# Talking to a carrier domain: a nanobody's contacts, one replacement at a time

The target is the carrier domain-containing protein from unclassified Aureimonas, and the binder is a nanobody; residues are numbered straight along each chain as shown.

Target sequence: MSHPQCDVVLAQVLHAVADVLNVPKTEIGIDTRAADLEAWDSFGHVRIVLALEQLFAVELSMAEIEAADSIAGLVSVIEAAGRRAEARPDQ

Starting binder, the first working design: QVQLVETGGGLVQAGGSLRLSCAASGNIFSADDLGWFRQAPGKQRELVAAISDDDKIKYADSVKGRFTISRDNTKGSVYLQMNSLKPEDTAVYYCAALTPIESYRFSIYWGRGTQVTVSS

In silico complex, binder last:
């Protein structure tokens, strides 16, 4: 059961991934892993991360980038990074 | 501790050419996917060209036919030949190396970037 705020982040992540990879949004969901999509290769992953960092105005650590190999993983690291950015608003 | 260093940027008139080079310390090129990205002011960093470890090449549609990526594994270098340059090619260009950890996970190494400015 998702919360309304989590649904917003999930929807934004799904849209960004679908757009970057040029795949239909109907073919991806929260359980989609990078291994499930041929288009989600190493450069595809970098393009996704860059798009999400700009969309959410956050910076992901290298460990977060390496660990986020699914839609759910991307949502998780984006939410954690968003909390860090709120804690340091004018840095 | 991989370091990537870009060279070859500068100011050029529209229609001109530049050749970017990227050299790496260490042994990251033999197994890596390599690429060039660019970022214009106020825009997202975008893929320009990529070359896989098995030499498959991809280009952004905006540069196809004008830019050529190549690699020299003996020198540990990747290159971007940019011909027929346009003002919209103005950006900071970044070299990137993606080192596989597993089949769908990788470490990302970025260069510091080199400015390319194309005047009309």
């Amino acid at each position: 059961m998702s919360h309304p705020q989590c649904d917003v982040v999930l929807a934004q992540v799904l849209h960004a991934v679908a757009d970057v990879l040029n795949v239909p949004k109907t073919e991806i969901g929260i359980d989609t892993r990078a291994a499930d999509l041929e288009a989600w290769d190493s450069f595809g992953h970098v393009r996704i991360v860059l798009a999400l960092e700009q969309l959410f105005a956050v910076e992901l650590s290298m460990a977060e980038i390496e660990a986020a190999d699914s839609i759910a993983g991307l949502v998780s690291v984006i939410e954690a990074a968003g909390r860090r950015a709120e804690a340091r608003p004018d840095q | 501790q991989v370091q990537l260093v870009e060279t070859g940027g500068g100011l050029v008139q529209a229609g001109g050419s530049l050749r970017l080079s990227c050299a790496a310390s260490g042994n990251i090129f033999s197994a890596d996917d390599l690429g060039w990205f660019r970022q214009a002011p106020g825009k997202q960093r975008e893929l320009v060209a990529a070359i896989s470890d098995d030499d498959k090449i991809k280009y952004a549609d905006s540069v196809k036919g004008r830019f050529t990526i190549s690699r020299d594994n003996t020198k540990g270098s990747v290159y971007l030949q940019m011909n027929s340059l346009k003002p919209e090619d103005t950006a900071v260009y970044y070299c990137a190396a993606l080192t596989p950890i597993e089949s769908y996970r990788f470490s990302i190494y970025w260069g510091r970037g080199t400015q390319v400015t194309v005047s009309s």

Everything said here about structure and binding was computed, and nothing was measured.

## CDR3, with neighbours in CDR1 and CDR2

The first design carried two replacements, G35→K in CDR1 and I108→G in CDR3. The binder's G35 only grazed the target's F43, while I108 rested its greasy side chain against the target's M62. Taken alone, the G35→K, I108→G variant may well bind the target less tightly than the working design, according to the prediction. The model settled on no dependable arrangement, so the new contacts can't be described. A plausible reason is that glycine at 108 has no side chain to offer M62, though the added bulk and charge at 35 could equally be to blame. The working design stayed as it was.

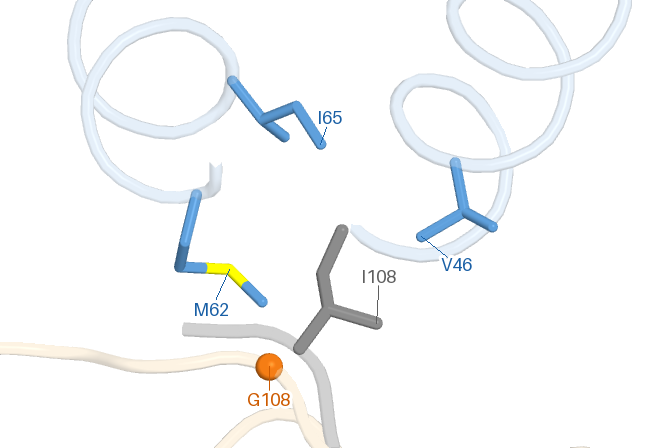
Close-up of I108→G laid onto the earlier design's pose, with the old side chain in gray, the new one in orange and the target's V46, M62 and I65 in blue. Here and below, any dashes link polar atoms that lie close in one sampled model; a bond that most other predictions lack is treated as absent in the text.

Next came three replacements in CDR3: L98→N, I101→F and I108→L. In the working design, L98 sat against the target's S42 and F43, I101 grazed the target's E66, and I108 again covered M62. Set against the working design, this substitution set was predicted to match it. The modelled pose was too uncertain to read contacts from. Leucine at 108 is as oily as isoleucine, which perhaps helped, but the three changes can't be separated. None was carried forward.

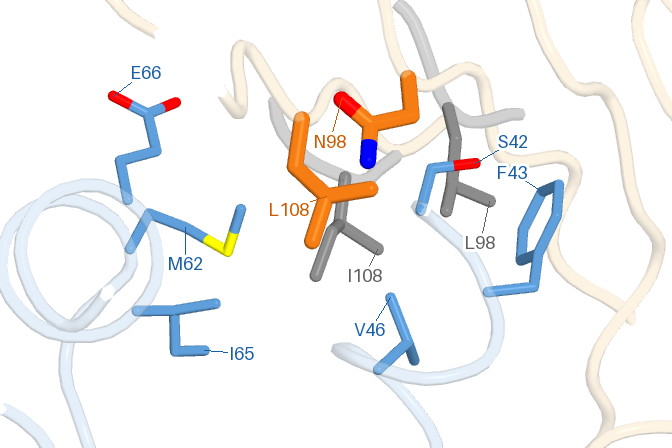
Close-up of L98→N and I108→L, with the target's S42, F43, V46, M62, I65 and E66.

The third design reached into CDR2. It combined K58→S there with I101→S and F106→P in CDR3. The binder's K58 formed a salt bridge with the target's D41, I101 skimmed E66, and F106 lay against the target's S42 and H45. Modelled in complex with the target, the K58→S, I101→S, F106→P variant was seemingly a weaker binder. Its placement could not be trusted in detail. One likely contribution is that serine carries no charge with which to answer D41, but the loss can't be assigned to that change alone. The working design was kept.

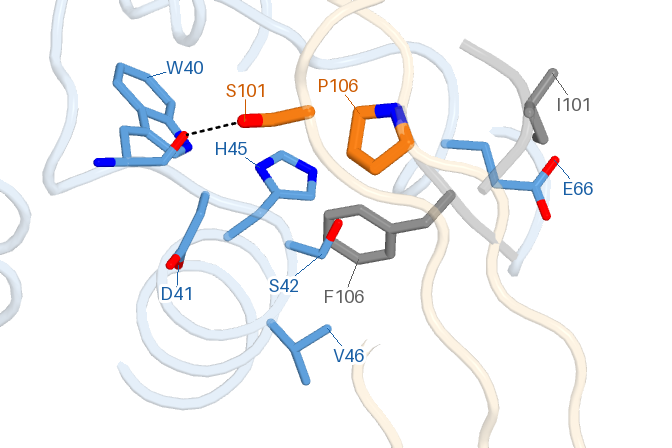
Close-up of I101→S and F106→P, with the target's W40, D41, S42, H45, V46 and E66.

Then CDR3 took three replacements together: L98→E, I101→F and Y104→K. We have met L98 on S42 and F43, and I101 beside E66. The binder's Y104 made a hydrogen bond to the target's R33 and lay against the target's A35 and D69. The binder with L98→E, I101→F and Y104→K was predicted to be a comparable hit to the working design. Here the model did give a readable pose, and it had shifted. E98 made a hydrogen bond to S42 and stayed against it, F101 held no lasting contact, and K104 merely grazed E66. The binder's F106 also picked up the target's A34 and D69. Those gains may have offset what Y104 gave up. The set was not adopted.

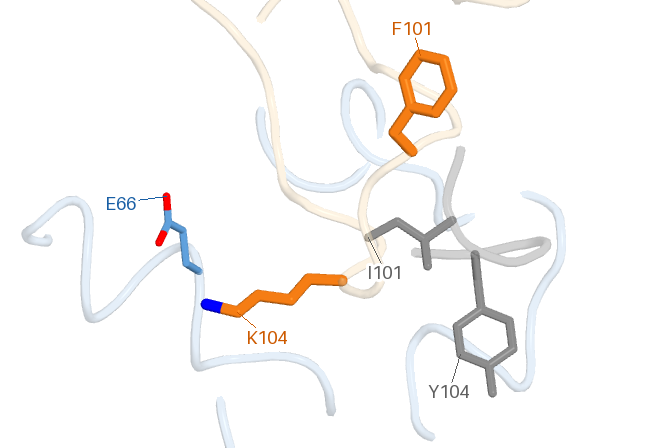
Close-up of I101→F and Y104→K, with the old binder laid onto the new pose and the target's E66 shown.

The fifth design replaced L34→S in CDR1 with L98→T and I101→Q in CDR3. L34 had only a passing contact with the target's F43; L98 and I101 had the partners already described. Here L34→S, L98→T, I101→Q was examined, and binding to the target was predicted to be unaffected by it. No reliable pose emerged, so the contacts don't explain the result. It does sit with the two earlier sets in suggesting that 98 can tolerate a polar side chain, at least in company. The working design did not change.

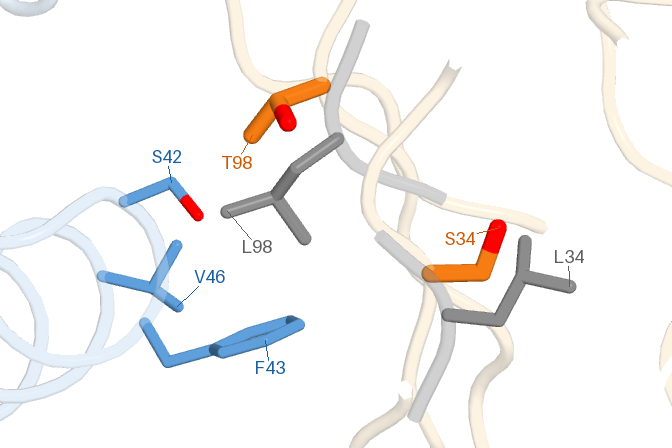
Close-up of L34→S and L98→T, with the target's S42, F43 and V46.

## Position 33 of CDR1 and the 105–106 stretch of CDR3

Now to the binder's D33, in CDR1. It made a hydrogen bond to the target's S42 and also rested on F43. The next design replaced D33→Q, along with I101→Y in CDR3, where I101 had that light touch on E66. Taken alone, the D33→Q, I101→Y variant may well bind the target less tightly than the working design, on the model's evidence. The new contacts were unresolved. Glutamine is polar but uncharged, so the missing negative charge at 33 may matter, although I101→Y came along with it. Neither change was kept.

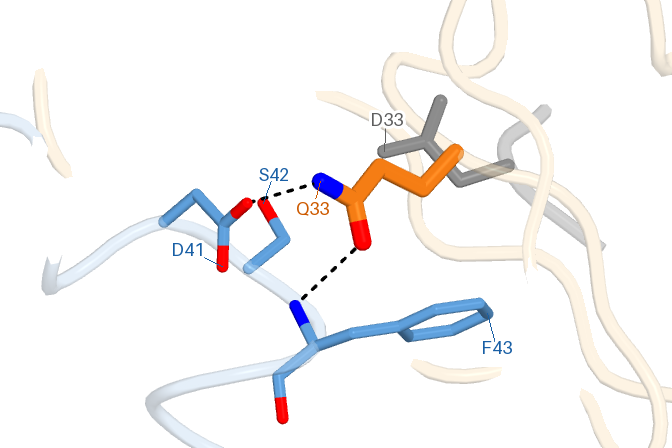
Close-up of D33→Q, with the target's D41, S42 and F43.

The following design isolated that position with D33→V and nothing else. The old aspartate had the same two partners, S42 and F43. Would an oily side chain beside F43 make up for the lost polar group? Set against the working design, D33→V was predicted to underperform it. The model offered no firm placement for V33. Valine's side chain has neither charge nor any way to hydrogen-bond, which is the probable cost. D33 stayed.

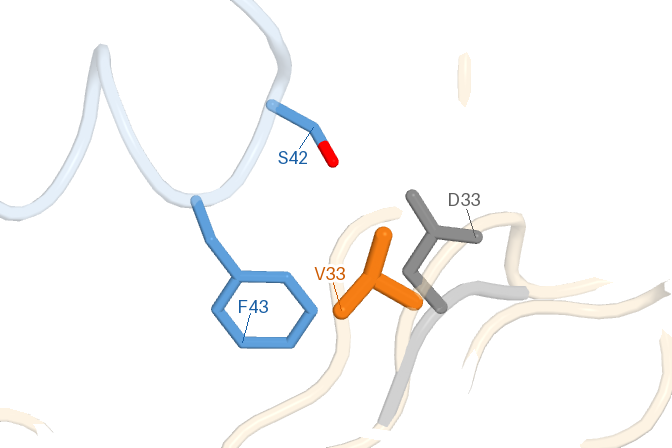
Close-up of D33→V laid onto the earlier design's pose, with the target's S42 and F43.

Another single replacement followed, F106→N in CDR3. The old phenylalanine lay against the target's S42 and H45. Modelled in complex with the target, the F106→N variant was seemingly a weaker binder. How N106 met the target remained unclear. The likeliest explanation is that asparagine, smaller and polar, gives up the apolar surface that phenylalanine provided. F106 stayed in the working design.

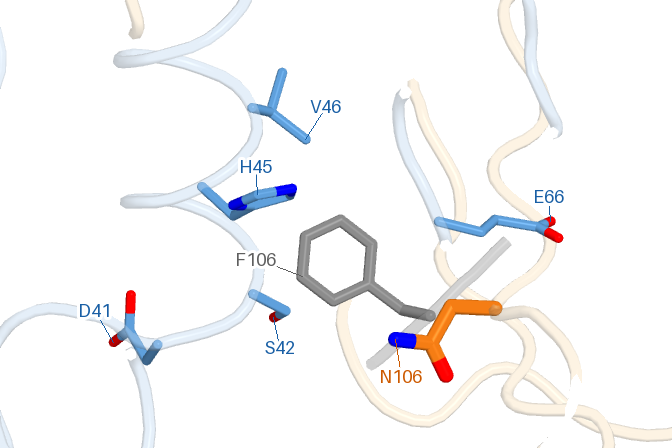
Close-up of F106→N laid onto the earlier design's pose, with the target's D41, S42, H45, V46 and E66.

One residue earlier in CDR3 sat R105, which had light contacts with the target's E66, A67 and D69. The design was R105→Y, alone. The binder with R105→Y was predicted to be a weaker hit than the working design. Its pose was not settled enough to list contacts. Two of the three neighbours are acidic, and tyrosine has no positive charge to offer them, so a lost electrostatic attraction is a fair inference. The arginine was retained.

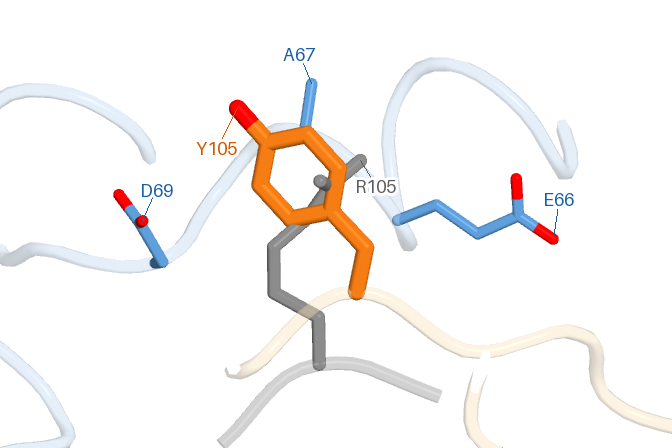
Close-up of R105→Y, with the target's E66, A67 and D69.

The same arginine, with the same light contacts on E66, A67 and D69, was then replaced by histidine: R105→H, again alone. Here R105→H was examined, and binding to the target was predicted to be unaffected by it. The pose moved. H105 made a hydrogen bond to the target's D69, and the binder's Y104 came to rest on the target's W40 and H45. Histidine can hydrogen-bond to an acid, which may be why it held level where tyrosine did not. With no predicted gain, R105 remained.

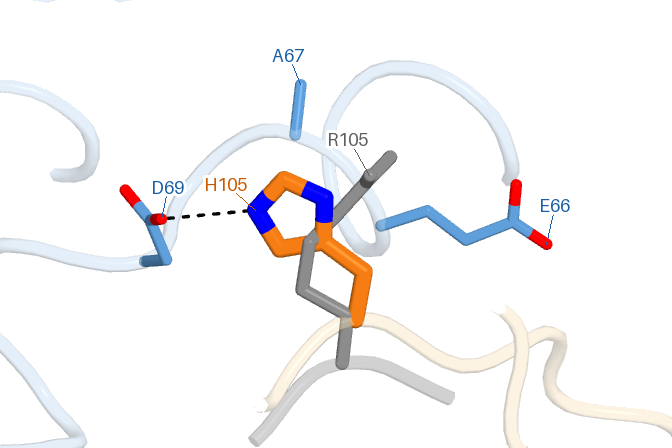
Close-up of R105→H, with the target's E66, A67 and D69.

Next, three replacements spanned both loops: D33→H in CDR1, with R105→H and F106→E in CDR3. D33 held S42 and F43, R105 lay lightly by the E66, A67 and D69 patch, and F106 covered S42 and H45. Taken alone, the D33→H, R105→H, F106→E variant may well bind the target less tightly than the working design, so the computation suggested. No contacts could be assigned with confidence. Both D33→H and F106→E are suspects, since the first removes a negative charge and the second swaps an apolar ring for a charged group. Their shares can't be told apart. The working design was left alone.

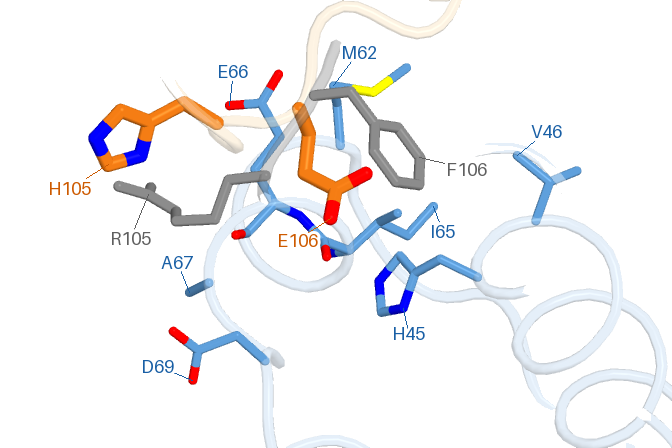
Close-up of R105→H and F106→E laid onto the earlier design's pose, with the target's H45, V46, M62, I65, E66, A67 and D69.

## The far half of CDR3

Two CDR3 replacements came next, Y104→S and I108→V. The binder's Y104 had its hydrogen bond to the target's R33 and its contacts with A35 and D69, while I108 sat on M62. Both new side chains are smaller. Set against the working design, Y104→S, I108→V was predicted to outperform it. The pose shifted: S104 kept no lasting contact, and V108 rested on the target's V46 instead of M62. Valine preserved an oily contact at 108, but the contacts don't show why giving up tyrosine's at 104 should be affordable. Both replacements were carried forward, so the working design now had S104 and V108.

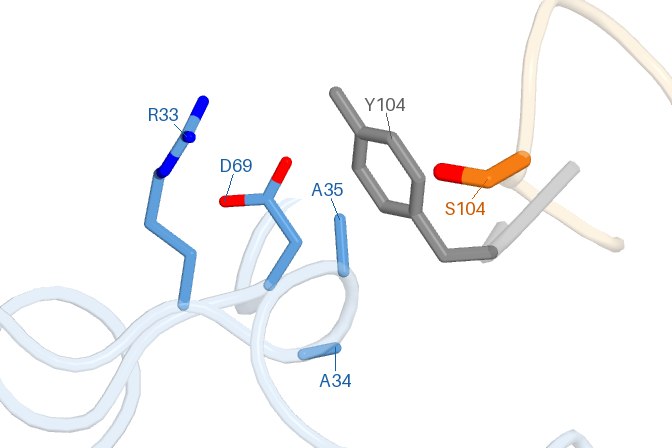
Close-up of Y104→S, with the target's R33, A34, A35 and D69.

On that new background, D33→T in CDR1 was paired with Y109→L in CDR3. D33 was still hydrogen-bonded to S42 and resting on F43; the binder's Y109 lay against the target's M62. Modelled in complex with the target, the D33→T, Y109→L variant was seemingly a weaker binder. The new arrangement was not well defined. Threonine can hydrogen-bond but has no charge, which again points toward the charge at 33, with the caveat that tyrosine's ring at 109 was lost too. D33 and Y109 stayed.

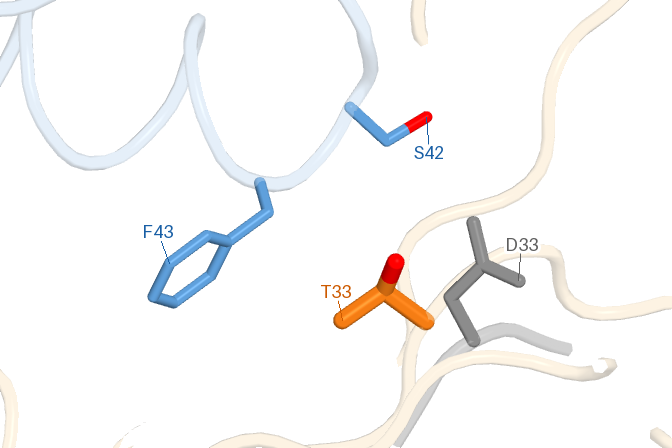
Close-up of D33→T, with the target's S42 and F43.

## CDR2 facing D41 and F43

Then the binder's S52, in CDR2, was replaced on its own: S52→Y. The serine had no lasting contact with the target. The binder with S52→Y was predicted to be a far stronger hit than the working design. Y52 made a hydrogen bond to the target's D41 and lay against both D41 and F43. Tyrosine offers a polar group and an aromatic ring in one side chain, and that pairing probably suits an acid next to a phenylalanine. Y52 was carried forward.

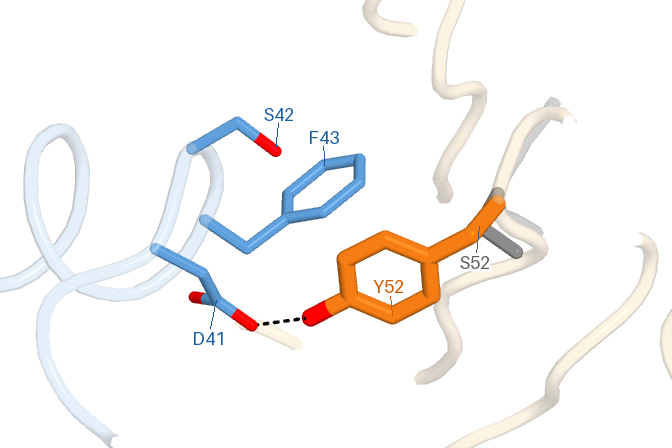
Close-up of S52→Y, with the target's D41, S42 and F43.

With Y52 now in place, the next design replaced Y52→T and D55→G in CDR2 and F106→V in CDR3. Y52 had the D41 and F43 contacts just described, D55 had none that lasted, and F106 now rested on S42. Here Y52→T, D55→G, F106→V was examined, and binding to the target was predicted to be greatly diminished by it. T52 and G55 made no lasting contact, while V106 still rested on S42. The lost tyrosine contacts are the visible difference, so they are the leading suspect, though not a proven one. The working design kept all three of its residues.

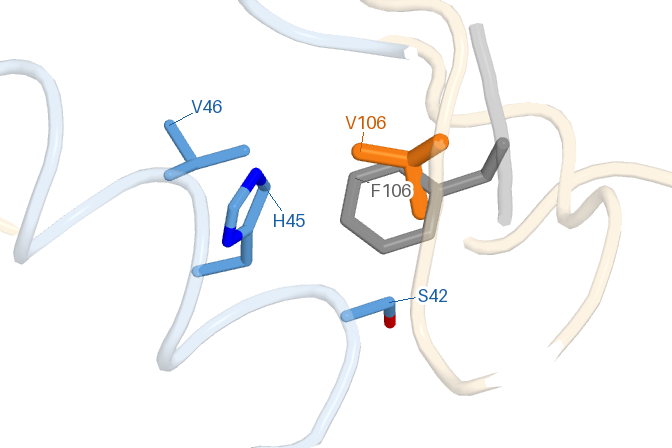
Close-up of F106→V, with the target's S42, H45 and V46.

Position 52 came up again, this time as Y52→R, together with A50→S in CDR2 and R105→H in CDR3. Y52 was on D41 and F43, the binder's A50 lay against F43, and R105 was lightly placed by E66, A67 and D69. A positive charge facing D41 might sound attractive. Taken alone, the A50→S, Y52→R, R105→H variant may well bind the target much less tightly than the working design, the model indicated. R52 did form a salt bridge with D41, but no longer touched F43. S50 kept its F43 contact, and H105 hydrogen-bonded to D69. Arginine lacks tyrosine's ring, a possible cause, yet three changes were made at once. Nothing was carried forward.

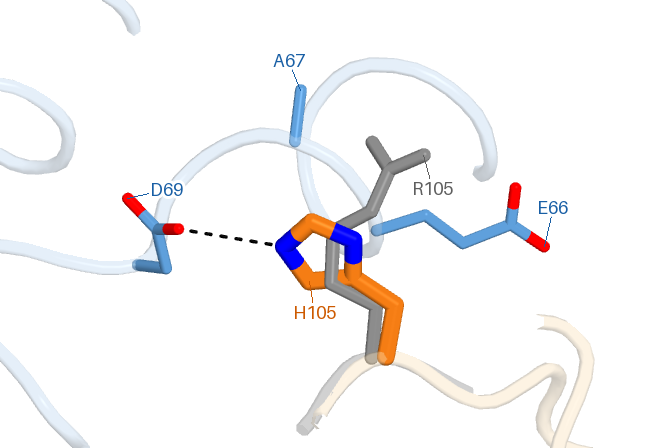
Close-up of R105→H, with the target's E66, A67 and D69.

## CDR3 and position 33 on the new background

Back in CDR3, the next design replaced L98→I, P100→K and F106→V. By now L98 lay on the target's S42, F43 and V46, P100 had no lasting contact, and F106 rested on S42. Set against the working design, L98→I, P100→K, F106→V was predicted to outperform it. I98 kept all of leucine's partners, and K100 still held none. V106 touched H45 as well as S42, and the binder's V108 gained the target's I65. Apolar side chains at 98 and 106 evidently kept their contacts in the model, but which replacement helped is unknown. All three were carried forward.

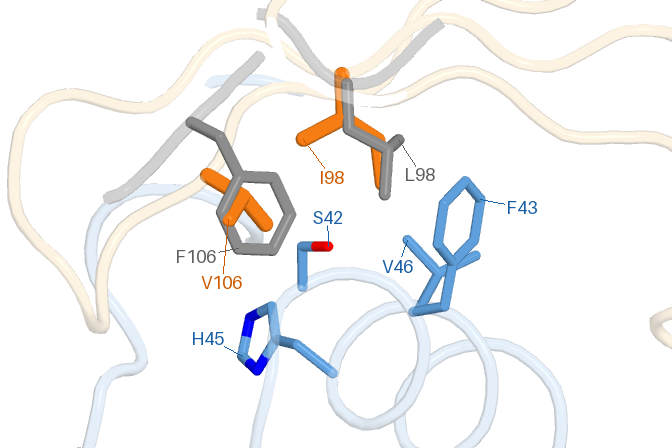
Close-up of L98→I and F106→V, with the target's S42, F43, H45 and V46.

CDR1 then returned with D33→N, the most conservative replacement tried at that position: nearly the same size, still polar, but uncharged. D33 had its hydrogen bond to S42 and its contact with F43. Modelled in complex with the target, the D33→N variant was seemingly a far weaker binder. Strikingly, N33 kept both the hydrogen bond and the F43 contact; the one listed loss was V108's contact with I65. Contacts alone therefore don't explain the size of the drop. The lost negative charge is the simplest inference, though no charged partner for it appeared. D33 stayed.

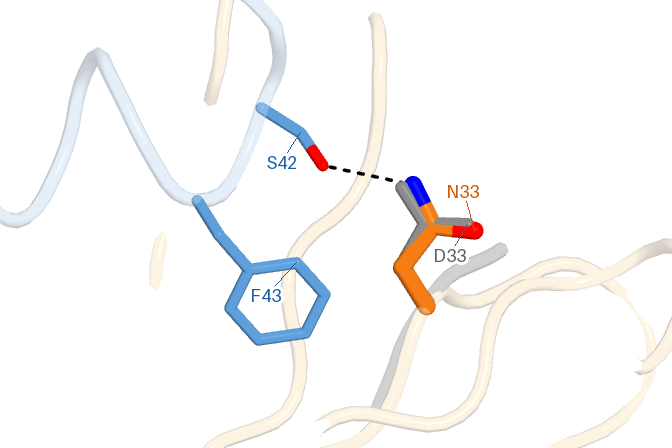
Close-up of D33→N, with the target's S42 and F43.

The next design combined K58→R in CDR2 with S104→N and Y109→N in CDR3. K58 held its salt bridge with D41, S104 brushed the target's A34, A35 and D69, and Y109 lay against M62. The binder with K58→R, S104→N and Y109→N was predicted to be a weaker hit than the working design. R58 only grazed D41, N104 only grazed A35, and N109 lost lasting contact altogether; V108 also let go of I65. Arginine kept the charge at 58 without keeping the salt bridge, and asparagine lacks tyrosine's ring at 109. Either could have contributed. No replacement was adopted.

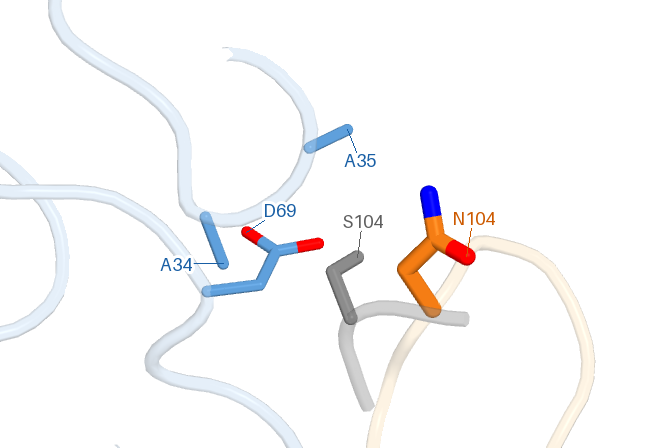
Close-up of S104→N, with the target's A34, A35 and D69.

That was the last design, so the overall best was the working design carrying S52→Y, L98→I, P100→K, Y104→S, F106→V and I108→V. It was predicted to bind far more strongly than the starting sequence, with a confidently modelled interface.

Best design: QVQLVETGGGLVQAGGSLRLSCAASGNIFSADDLGWFRQAPGKQRELVAAIYDDDKIKYADSVKGRFTISRDNTKGSVYLQMNSLKPEDTAVYYCAAITKIESSRVSVYWGRGTQVTVSS

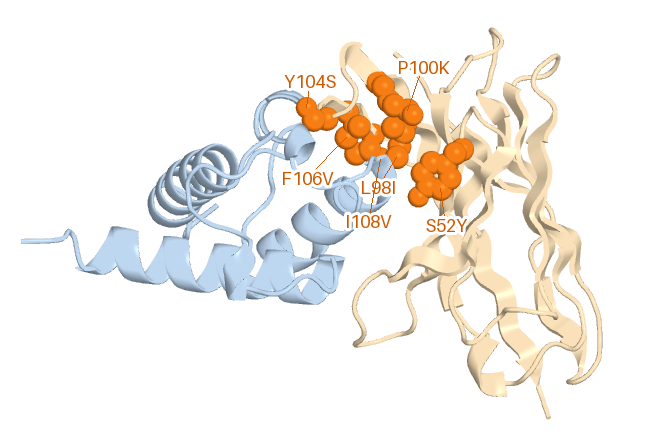
The whole final complex, with the target in pale blue, the binder in pale orange and the side chains that differ from the start as orange spheres.

## What this target wants from a binder

The predictions favor an aspartate at 33. Every replacement tried there ranked lower, including valine and asparagine on their own, and asparagine did so with its contacts intact. Keep the negative charge, and don't assume that a preserved hydrogen bond is enough.

They also favor a tyrosine at 52, reaching the target's D41 and F43. That single replacement brought a large predicted gain, and both sets that removed it fell far behind, although neither isolates the loss. Beside it, a lysine at 58 is the safer choice for D41: serine and arginine appeared only in sets that ranked lower.

In CDR3, the predictions favor modest apolar side chains at 106 and 108, where the target offers H45, V46 and I65. Asparagine at 106 ranked lower alone; proline and glutamate did so in company. Valine at 106 appeared in both a losing set and a winning one, so it seems acceptable rather than proven. At 108, valine came with a gain, leucine with a draw and glycine with a loss, always alongside other changes.

At 105, near the target's E66 and D69, arginine or histidine looks preferable to tyrosine. At 109, tyrosine against M62 is worth keeping, with the doubt that its replacements were never tested alone. Positions 98 and 104 look more forgiving: polar residues at 98 held level within their sets, and serine at 104 was part of a gain.

The broader lesson is to match D41 with both charge and an aromatic hydroxyl, cover the apolar patch without excess bulk, and avoid polar or missing side chains where the target is greasy. All of this is what the models favor, and only experiment can say whether any of these designs binds.